# An antibody Fv against a DUF1318 protein

The target is the DUF1318 domain-containing protein of *Dissulfuribacter thermophilus*.

Target sequence: MFFVGMNYSAFAVDPIKEAKARMLKRIPAILELKQKGIVGENNRGFLELIRQDKRAKKLVDDENRDRRIIYAFISKQQGVSIDVVERLRAKQIRHKARPGEWLQDQTGRWYKKR

Starting Fv, with each chain numbered sequentially: VH: QVQLQESGPGLVAPSQSLSITCTVSGFSLSNSVVNWVRQPPGKGLEWLGMIEKIGSTTYNSALKSRLSISKDNSKSQVFLKMNSLHTDDTARYYCARSQDFYLAYWGQGTTVTVSS VL: DIVLTQSPASLSASVGETVTITCRASGNIDDDLAWYQQKQGKSPQLLVYYASRLADGVPSRFSGSGSGTQYSLKINSLQPDDFGSYYCQHFDEPPYTFGGGTKLEIK

The two are predicted to dock like this:
């Protein structure tokens, strides 16, 4: 028995590039949910539900999975703990947030950005 | 470890108000959803309402006009108030913490009897 | 409001038997359904969430299934400790109503 017609599809999958692409695609939906007060940004750089909403839950979980991929990459690249990456990203998110968006401060308290 | 404990008046007269306190520990109340559920003697469970992280509330529509849920994050306490009590409000009252919507953690319940 | 109808309302079975309890929703709830066990004099305990996922520490002889409007809880090889009441609850939209319950008595 001899080898006949081997066909390879070698995909150069870049998990970081894939995660960033998925995150970019979600931005309009995240902004809508933030404007409705359904989701907010926690103090660890992740989305959280402010109100229970089953469709939003799926979007939050998918986004956080991709954010975790990005944070792990940055942690490895820069030689710092993932905890440091998460807290720094949370600070950046709080700075860039629009008025009326829900944020979590360093003590764990939720507030609306002014 | 997550714990919830209800404390209520035991016996209350009709037409008066009911107040029950749910004291919690092992989790941050400010980052949690807490539900109230009651069970009349020998009967099934009835969802009463919930209070969410930011203090917003949702109530069972049949009871909404008589219910009020509030909390004090600094004391780790959630409060249930029910006005205009009827003998039909005799029940065991539970508080329960949501885990991804589902009621994964329950208090032991406190029995409230509404009787003359 | 979604109404959950459980059946049977009560049933008796022997140790070692397999029993099935059903929960029918008045509208599609997309698997957002939980099952609870309540032993006499105790608080309810979560058994199953998202229709088919077992909660931590729940024996594998319990299983949940279903979709849309029809859901079931199955208990294989019934044990004496399984005596009590069983409730379904949906989480589609508030109010998060419960089914009427099923009392399971062990012969």
């Amino acid at each position: 028995m001899f080898f006949v017609g081997m066909n390879y599809s070698a995909f150069a999958v870049d998990p970081i590039k894939e995660a960033k692409a998925r995150m970019l695609k979600r931005i309009p939906a995240i902004l809508e949910l933030k404007q409705k007060g359904i989701v907010g940004e926690n103090n660890r750089g992740f989305l959280e539900l402010i109100r229970q909403d089953k469709r939003a839950k799926k979007l939050v979980d998918d986004e956080n999975r991709d954010r975790r991929i990005i944070y792990a990459f940055i942690s490895k690249q820069q030689g710092v703990s993932i905890d440091v990456v998460e807290r720094l990203r949370a600070k950046q998110i709080r700075h860039k947030a629009r008025p009326g968006e829900w944020l979590q401060d360093q003590t764990g308290r939720w507030y609306k950005k002014r | 470890q997550v714990q919830l404990q209800e404390s209520g008046p035991g016996l209350v007269a009709p037409s008066q108000s009911l107040s029950i306190t749910c004291t919690v520990s092992g989790f941050s109340l400010s980052n949690s959803v807490v539900n109230w559920v009651r069970q009349p003697p020998g009967k099934g469970l009835e969802w009463l309402g919930m209070i969410e992280k930011i203090g917003s509330t949702t109530y069972n529509s049949a009871l909404k006009s008589r219910l009020s849920i509030s909390k004090d994050n600094s004391k780790s306490q959630v409060f249930l108030k029910m006005n205009s009590l009827h003998t039909d409000d005799t029940a065991r009252y539970y508080c329960a913490r949501s885990q991804d919507f589902y009621l994964a953690y329950w208090g032991q319940g406190t029995t409230v009897t509404v009787s003359s | 409001d979604i109404v959950l109808t459980q059946s049977p309302a009560s049933l008796s079975a022997s140790v070692g038997e397999t029993v099935t309890i059903t929960c029918r929703a008045s509208g599609n709830i997309d698997d957002d359904l939980a099952w609870y066990q309540q032993k006499q004099g105790k608080s309810p305990q979560l058994l199953v969430y998202y229709a088919s996922r077992l909660a931590d520490g729940v024996p594998s002889r319990f299983s949940g299934s279903g979709s849309g409007t029809q859901y079931s809880l199955k208990i294989n090889s019934l044990q004496p400790d399984d005596f009590g009441s069983y409730y379904c609850q949906h989480f589609d939209e508030p109010p998060y109503t419960f089914g009427g319950g099923t009392k399971l008595e062990i012969k």

All structures and binding outcomes here are computed from models of the complex rather than measured.

## The heavy-chain loops and the target's 48–57 segment

Trial 1 combines heavy I54V/F101T with light I29F and is expected to hurt binding. Heavy Phe101, in CDR-H3, lies against target Leu49, Gln52, Asp53, Lys54 and Lys57, whereas threonine only grazes Gln52. The salt bridge from light Asp30 to target Lys54 also disappears. Heavy Val54 keeps the contacts with target Ile50 and Trp102 and adds Trp110, while light residue 29 remains marginal. Losing the broad aromatic surface is the likeliest cost, though no mutation is isolated.

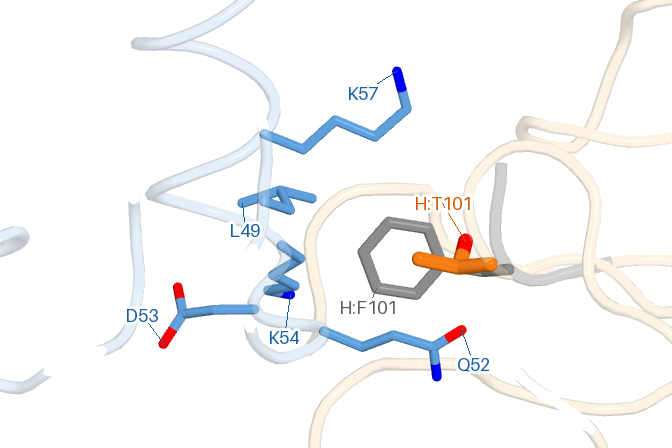
Heavy F101T beside target Leu49, Gln52, Asp53, Lys54 and Lys57, with the old side chain gray, the new one orange and the target's residues blue. Throughout, dashed lines are the polar contacts of just the one model drawn; only those that persist from model to model count as bonds in the text.

Trial 2, heavy E52Q alone, is computed to be strongly unfavorable. In the incumbent, still the starting design, this CDR-H2 glutamate rests against target Arg51 and hydrogen-bonds to the backbone of target Gln52. The variant cannot be placed reliably on the target. Glutamine has nearly the same shape, which suggests that the carboxylate matters, as a hydrogen-bond acceptor or as a negative charge near the arginine.

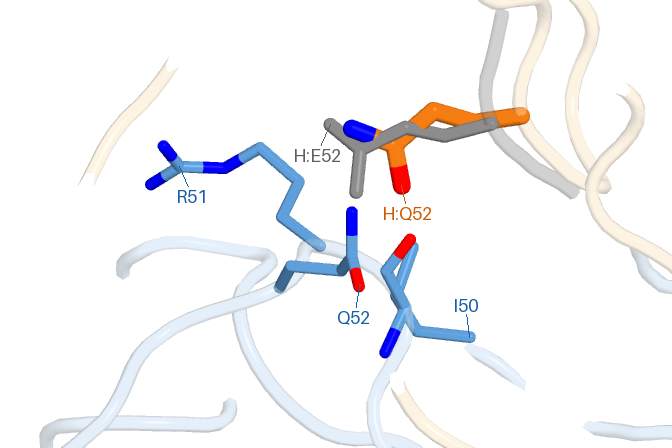
Heavy E52Q with target Ile50, Arg51 and Gln52.

With heavy V33I/K53H/I54Y in trial 3, the modelled interface deteriorates sharply. In the incumbent, heavy Val33 meets target Gln52, and heavy Ile54 lies on target Ile50 and Trp102. Heavy Lys53 forms a salt bridge with target Glu48 and a hydrogen bond to the Leu49 backbone. No dependable pose emerges for the variant. Histidine lacks lysine's reach and steady charge, and the other replacements add bulk, so any of them could be responsible.

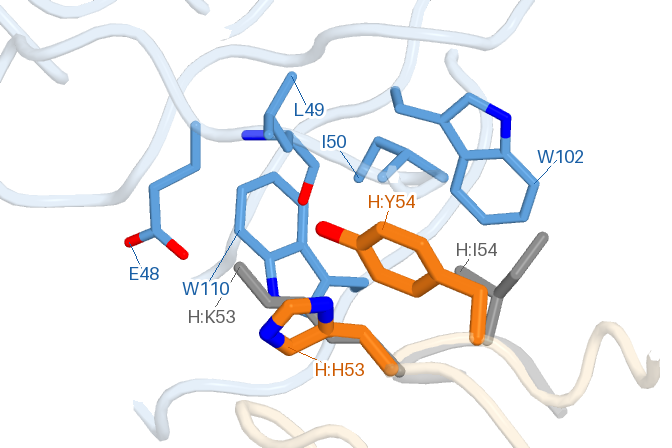
Heavy I54Y/K53H, laid onto the incumbent's pose, with target Glu48, Leu49, Ile50, Trp102 and Trp110.

Trial 4 makes heavy I54Q/T58S/S98A and is expected to hurt considerably. The variant's position on the target is uncertain. Heavy Thr58 has no lasting contact and heavy Ser98 only brushes target Gln52, so suspicion falls on the glutamine, which would offer a polar amide to the nonpolar surface of target Ile50 and Trp102.

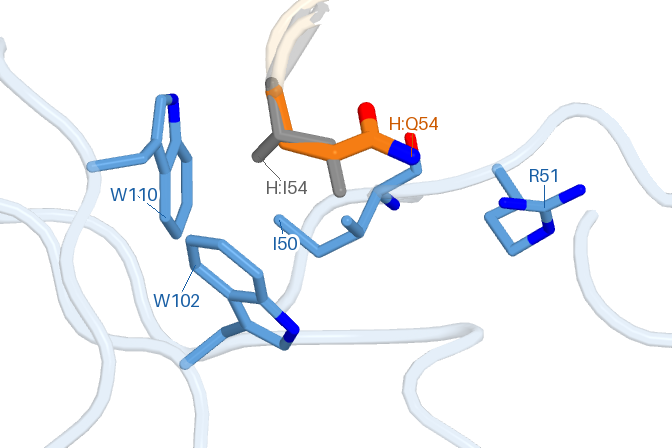
Heavy I54Q with target Ile50, Arg51, Trp102 and Trp110.

Heavy V33S/E52M/F101R, in trial 5, is also computed to be highly unfavorable. It takes away the valine against target Gln52, the carboxylate beside Arg51 and the aromatic ring together, and no credible complex results. The arginine may also be repelled by target Lys54 and Lys57.

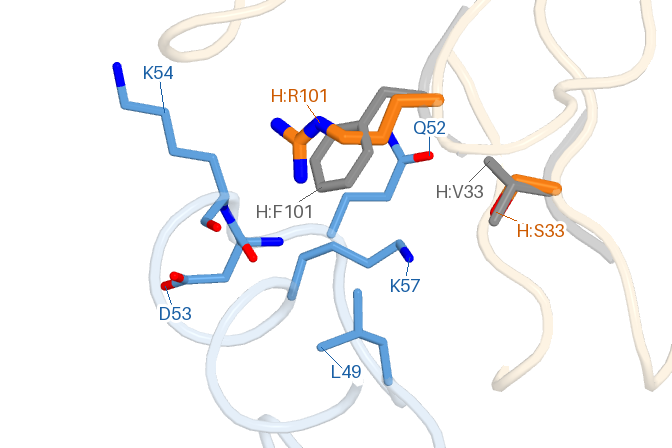
Heavy F101R/V33S, laid onto the incumbent's pose, with target Leu49, Gln52, Asp53, Lys54 and Lys57.

In trial 6, heavy S30P/F101L with light Y96W, the modelled interface deteriorates greatly. The variant has no trustworthy pose, so explanations rest on the old contacts. Leucine is hydrophobic but lacks phenylalanine's flat face. Tryptophan lacks the hydroxyl with which light Tyr96 presumably hydrogen-bonds to target Gln52. Proline could distort CDR-H1 where heavy Ser30 skims target Trp110.

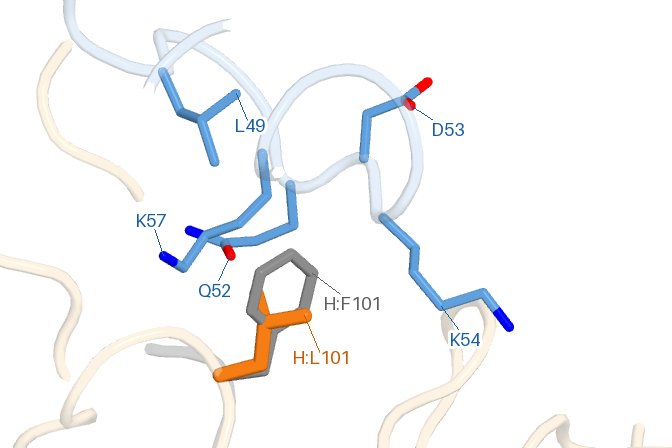
Heavy F101L among target Leu49, Gln52, Asp53, Lys54 and Lys57.

Trial 7 joins heavy V33Y to light D30T/D92Y and is expected to hurt badly. Both light-chain aspartates form salt bridges with target Lys54, which neutral replacements cannot do. Tyrosine may also be too large for the place heavy Val33 occupies against target Gln52. The model settles on no convincing arrangement that would distinguish these effects.

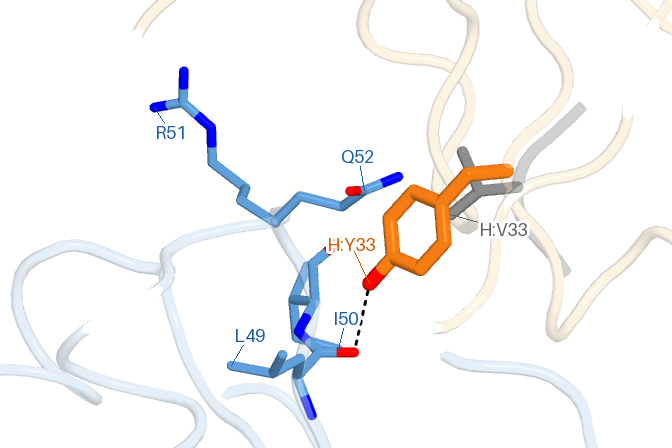
Heavy V33Y with target Leu49, Ile50, Arg51 and Gln52.

## The light-chain loops and target Lys54

Trial 8, light D32Y alone, is computed to be favorable. In CDR-L1, Asp32 forms a salt bridge with target Lys54. Tyrosine instead lies against that lysine and hydrogen-bonds to its backbone. With light Asp30 and Asp92 already pairing with the charge, another carboxylate probably offers less than a ring that covers the lysine's hydrocarbon stem and reaches its main chain. This variant becomes the incumbent.

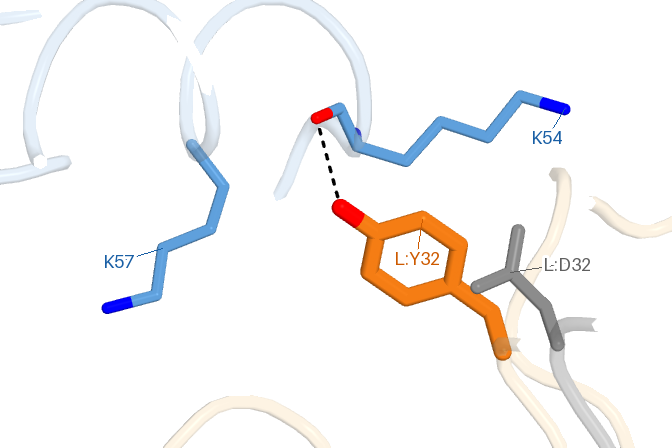
Light D32Y with target Lys54 and Lys57.

Trial 9 adds light D92Y, in CDR-L3, and the modelled interface deteriorates. Asp92 both leans on target Lys54 and pairs with its charge. Tyrosine keeps the packing and makes a hydrogen bond involving backbone, but that salt bridge goes, as does the one from light Asp30. The bulky ring may disturb how the lysine sits among its partners.

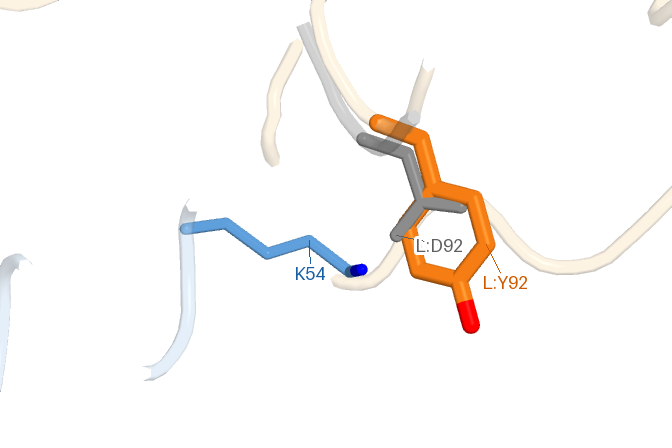
Light D92Y beside target Lys54.

Trial 10, heavy K53R with light E93K/Y96L, is computed to be very unfavorable. No reliable binding mode is found. Arginine keeps the charge of heavy Lys53 but may not reproduce its fit to target Glu48 and the Leu49 backbone. Light E93K brings a positive charge near target Arg55, and leucine has no polar group to offer target Gln52, which light Tyr96 only lightly meets in this incumbent.

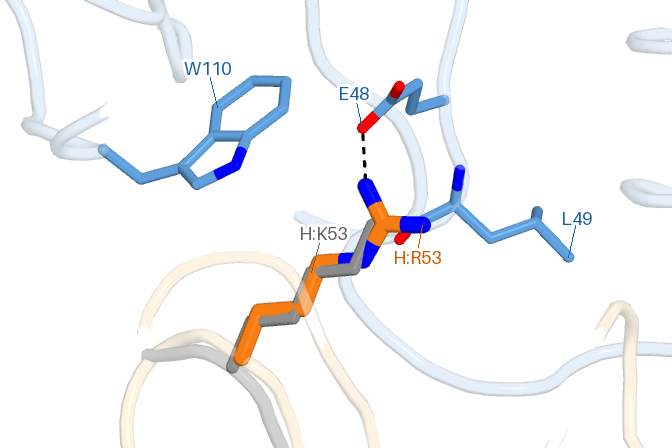
Heavy K53R with target Glu48, Leu49 and Trp110.

Heavy S98Y with light F91N/D92T, trial 11, is expected to hurt substantially. Heavy Tyr98 now presses on target Gln52 while heavy Phe101 loses its contact there, which suggests competition for space. Light Thr92 stays against target Lys54 without the salt bridge, and light Asn91 loses the faint contact that phenylalanine had with that lysine.

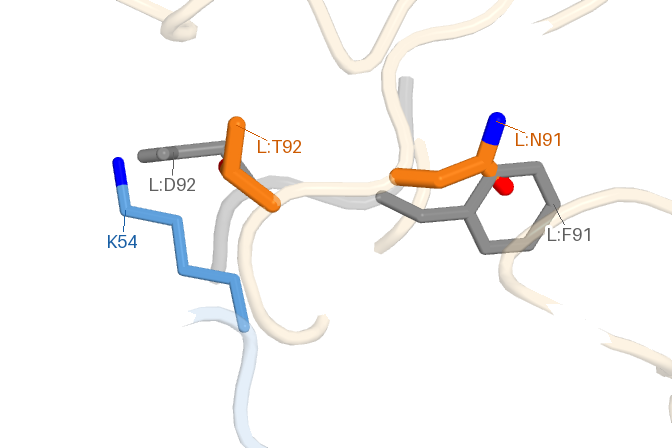
Light D92T/F91N around target Lys54.

Light D30F, alone in trial 12, is computed to be unfavorable. The salt bridge from Asp30 to target Lys54 is lost, and phenylalanine finds no stable contact. Light Glu93 takes up a salt bridge with the lysine, apparently without making up the difference. Position 30 seems better placed for charge pairing than for packing.

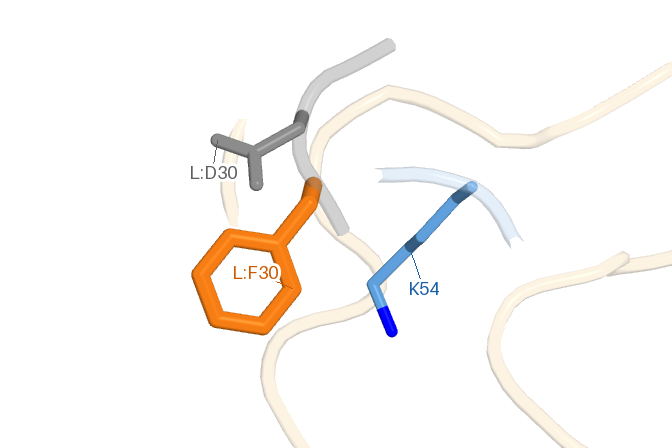
Light D30F near target Lys54.

With heavy S56T/D100S and light D92S in trial 13, the modelled interface improves. Heavy residue 56 remains at the fringe of target Arg51. Heavy Ser100 gives up the salt bridge to target Lys57, and light Ser92 replaces a salt bridge and packing at target Lys54 with a hydrogen bond. Unlike in trial 9, light Asp30 keeps its salt bridge. The contacts do not explain the gain, although exposed ion pairs can return little for the cost of shedding water. All three mutations pass into the incumbent, with none separately credited.

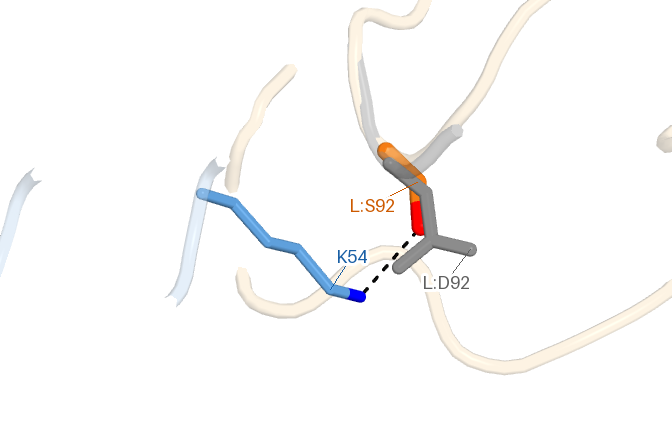
Light D92S beside target Lys54.

## CDR-H2 and CDR-H3 against the target

Trial 14 pairs heavy K53V/I54V with light Y96L and is expected to hurt severely. The variant's placement is unresolved. In the incumbent, heavy Lys53 lies on target Trp110 as well as engaging Glu48 and Leu49, and a short, neutral valine could hardly do the same. Leucine would forfeit the hydrogen bond from light Tyr96 to target Gln52. Heavy Val54 kept its packing in trial 1, making it the weaker suspect.

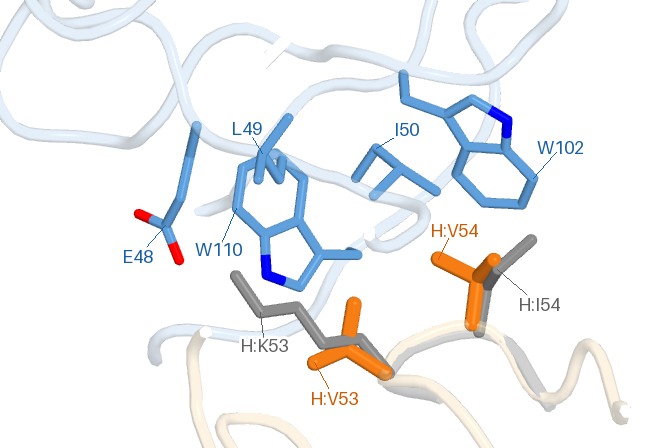
Heavy K53V/I54V, laid onto the incumbent's pose, with target Glu48, Leu49, Ile50, Trp102 and Trp110.

In trial 15, heavy S98I/F101V with light S92T, the modelled interface deteriorates steeply. Like threonine earlier, heavy Val101 retains only a glancing contact with target Gln52. Heavy Ile98 moves against that glutamine, and light Tyr96 loses its hydrogen bond to it. Light Thr92 touches target Lys54 without serine's hydrogen bond. The new packing appears a poor exchange for the ring and the polar contacts.

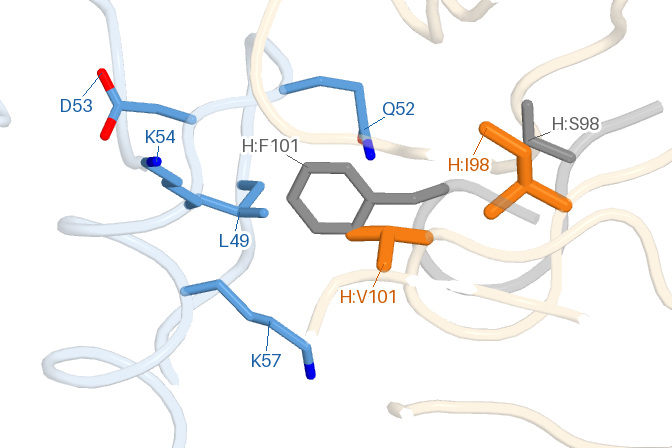
Heavy F101V/S98I with target Leu49, Gln52, Asp53, Lys54 and Lys57.

## The interface as a whole

The best design comes from trial 13 and carries heavy S56T/D100S and light D32Y/D92S. Its interface is modelled with confidence, and it is predicted to bind far better than the starting design.

Final sequence: VH: QVQLQESGPGLVAPSQSLSITCTVSGFSLSNSVVNWVRQPPGKGLEWLGMIEKIGTTTYNSALKSRLSISKDNSKSQVFLKMNSLHTDDTARYYCARSQSFYLAYWGQGTTVTVSS VL: DIVLTQSPASLSASVGETVTITCRASGNIDDYLAWYQQKQGKSPQLLVYYASRLADGVPSRFSGSGSGTQYSLKINSLQPDDFGSYYCQHFSEPPYTFGGGTKLEIK

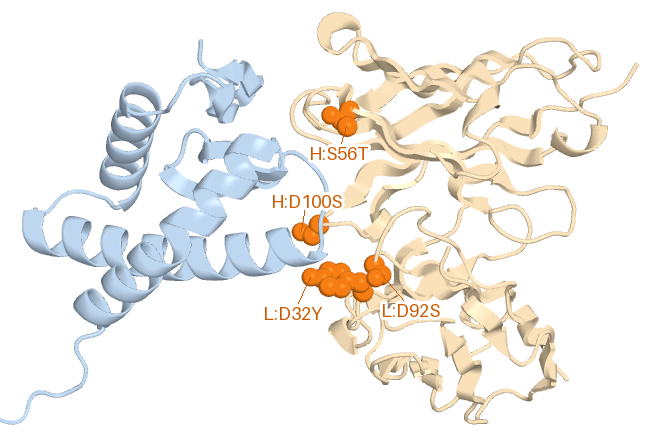
The final complex, with the target pale blue, the binder pale orange and the side chains that differ from the start as orange spheres.

On the heavy chain, the predictions favor a carboxylate at 52 beside target Arg51 and Gln52, lysine at 53 for target Glu48 and Leu49, an aliphatic residue at 54 on target Ile50 and Trp102, and phenylalanine at 101 across the target's loop and helix. Heavy Asn31 hydrogen-bonds to target Trp110, while heavy Val33 and light Tyr96 attend target Gln52. Of these preferences, only Glu52 rests on a single mutation.

Around target Lys54, the predictions favor mixed chemistry from the light chain: a negative charge at 30, tyrosine at 32 and a small polar residue at 92. The salt bridge to target Lys57 appears dispensable. They argue against neutralizing heavy Glu52 or placing aromatic rings at light 30 or 92 and, less directly, against shrinking heavy Phe101 or crowding target Gln52 from heavy 33 or 98.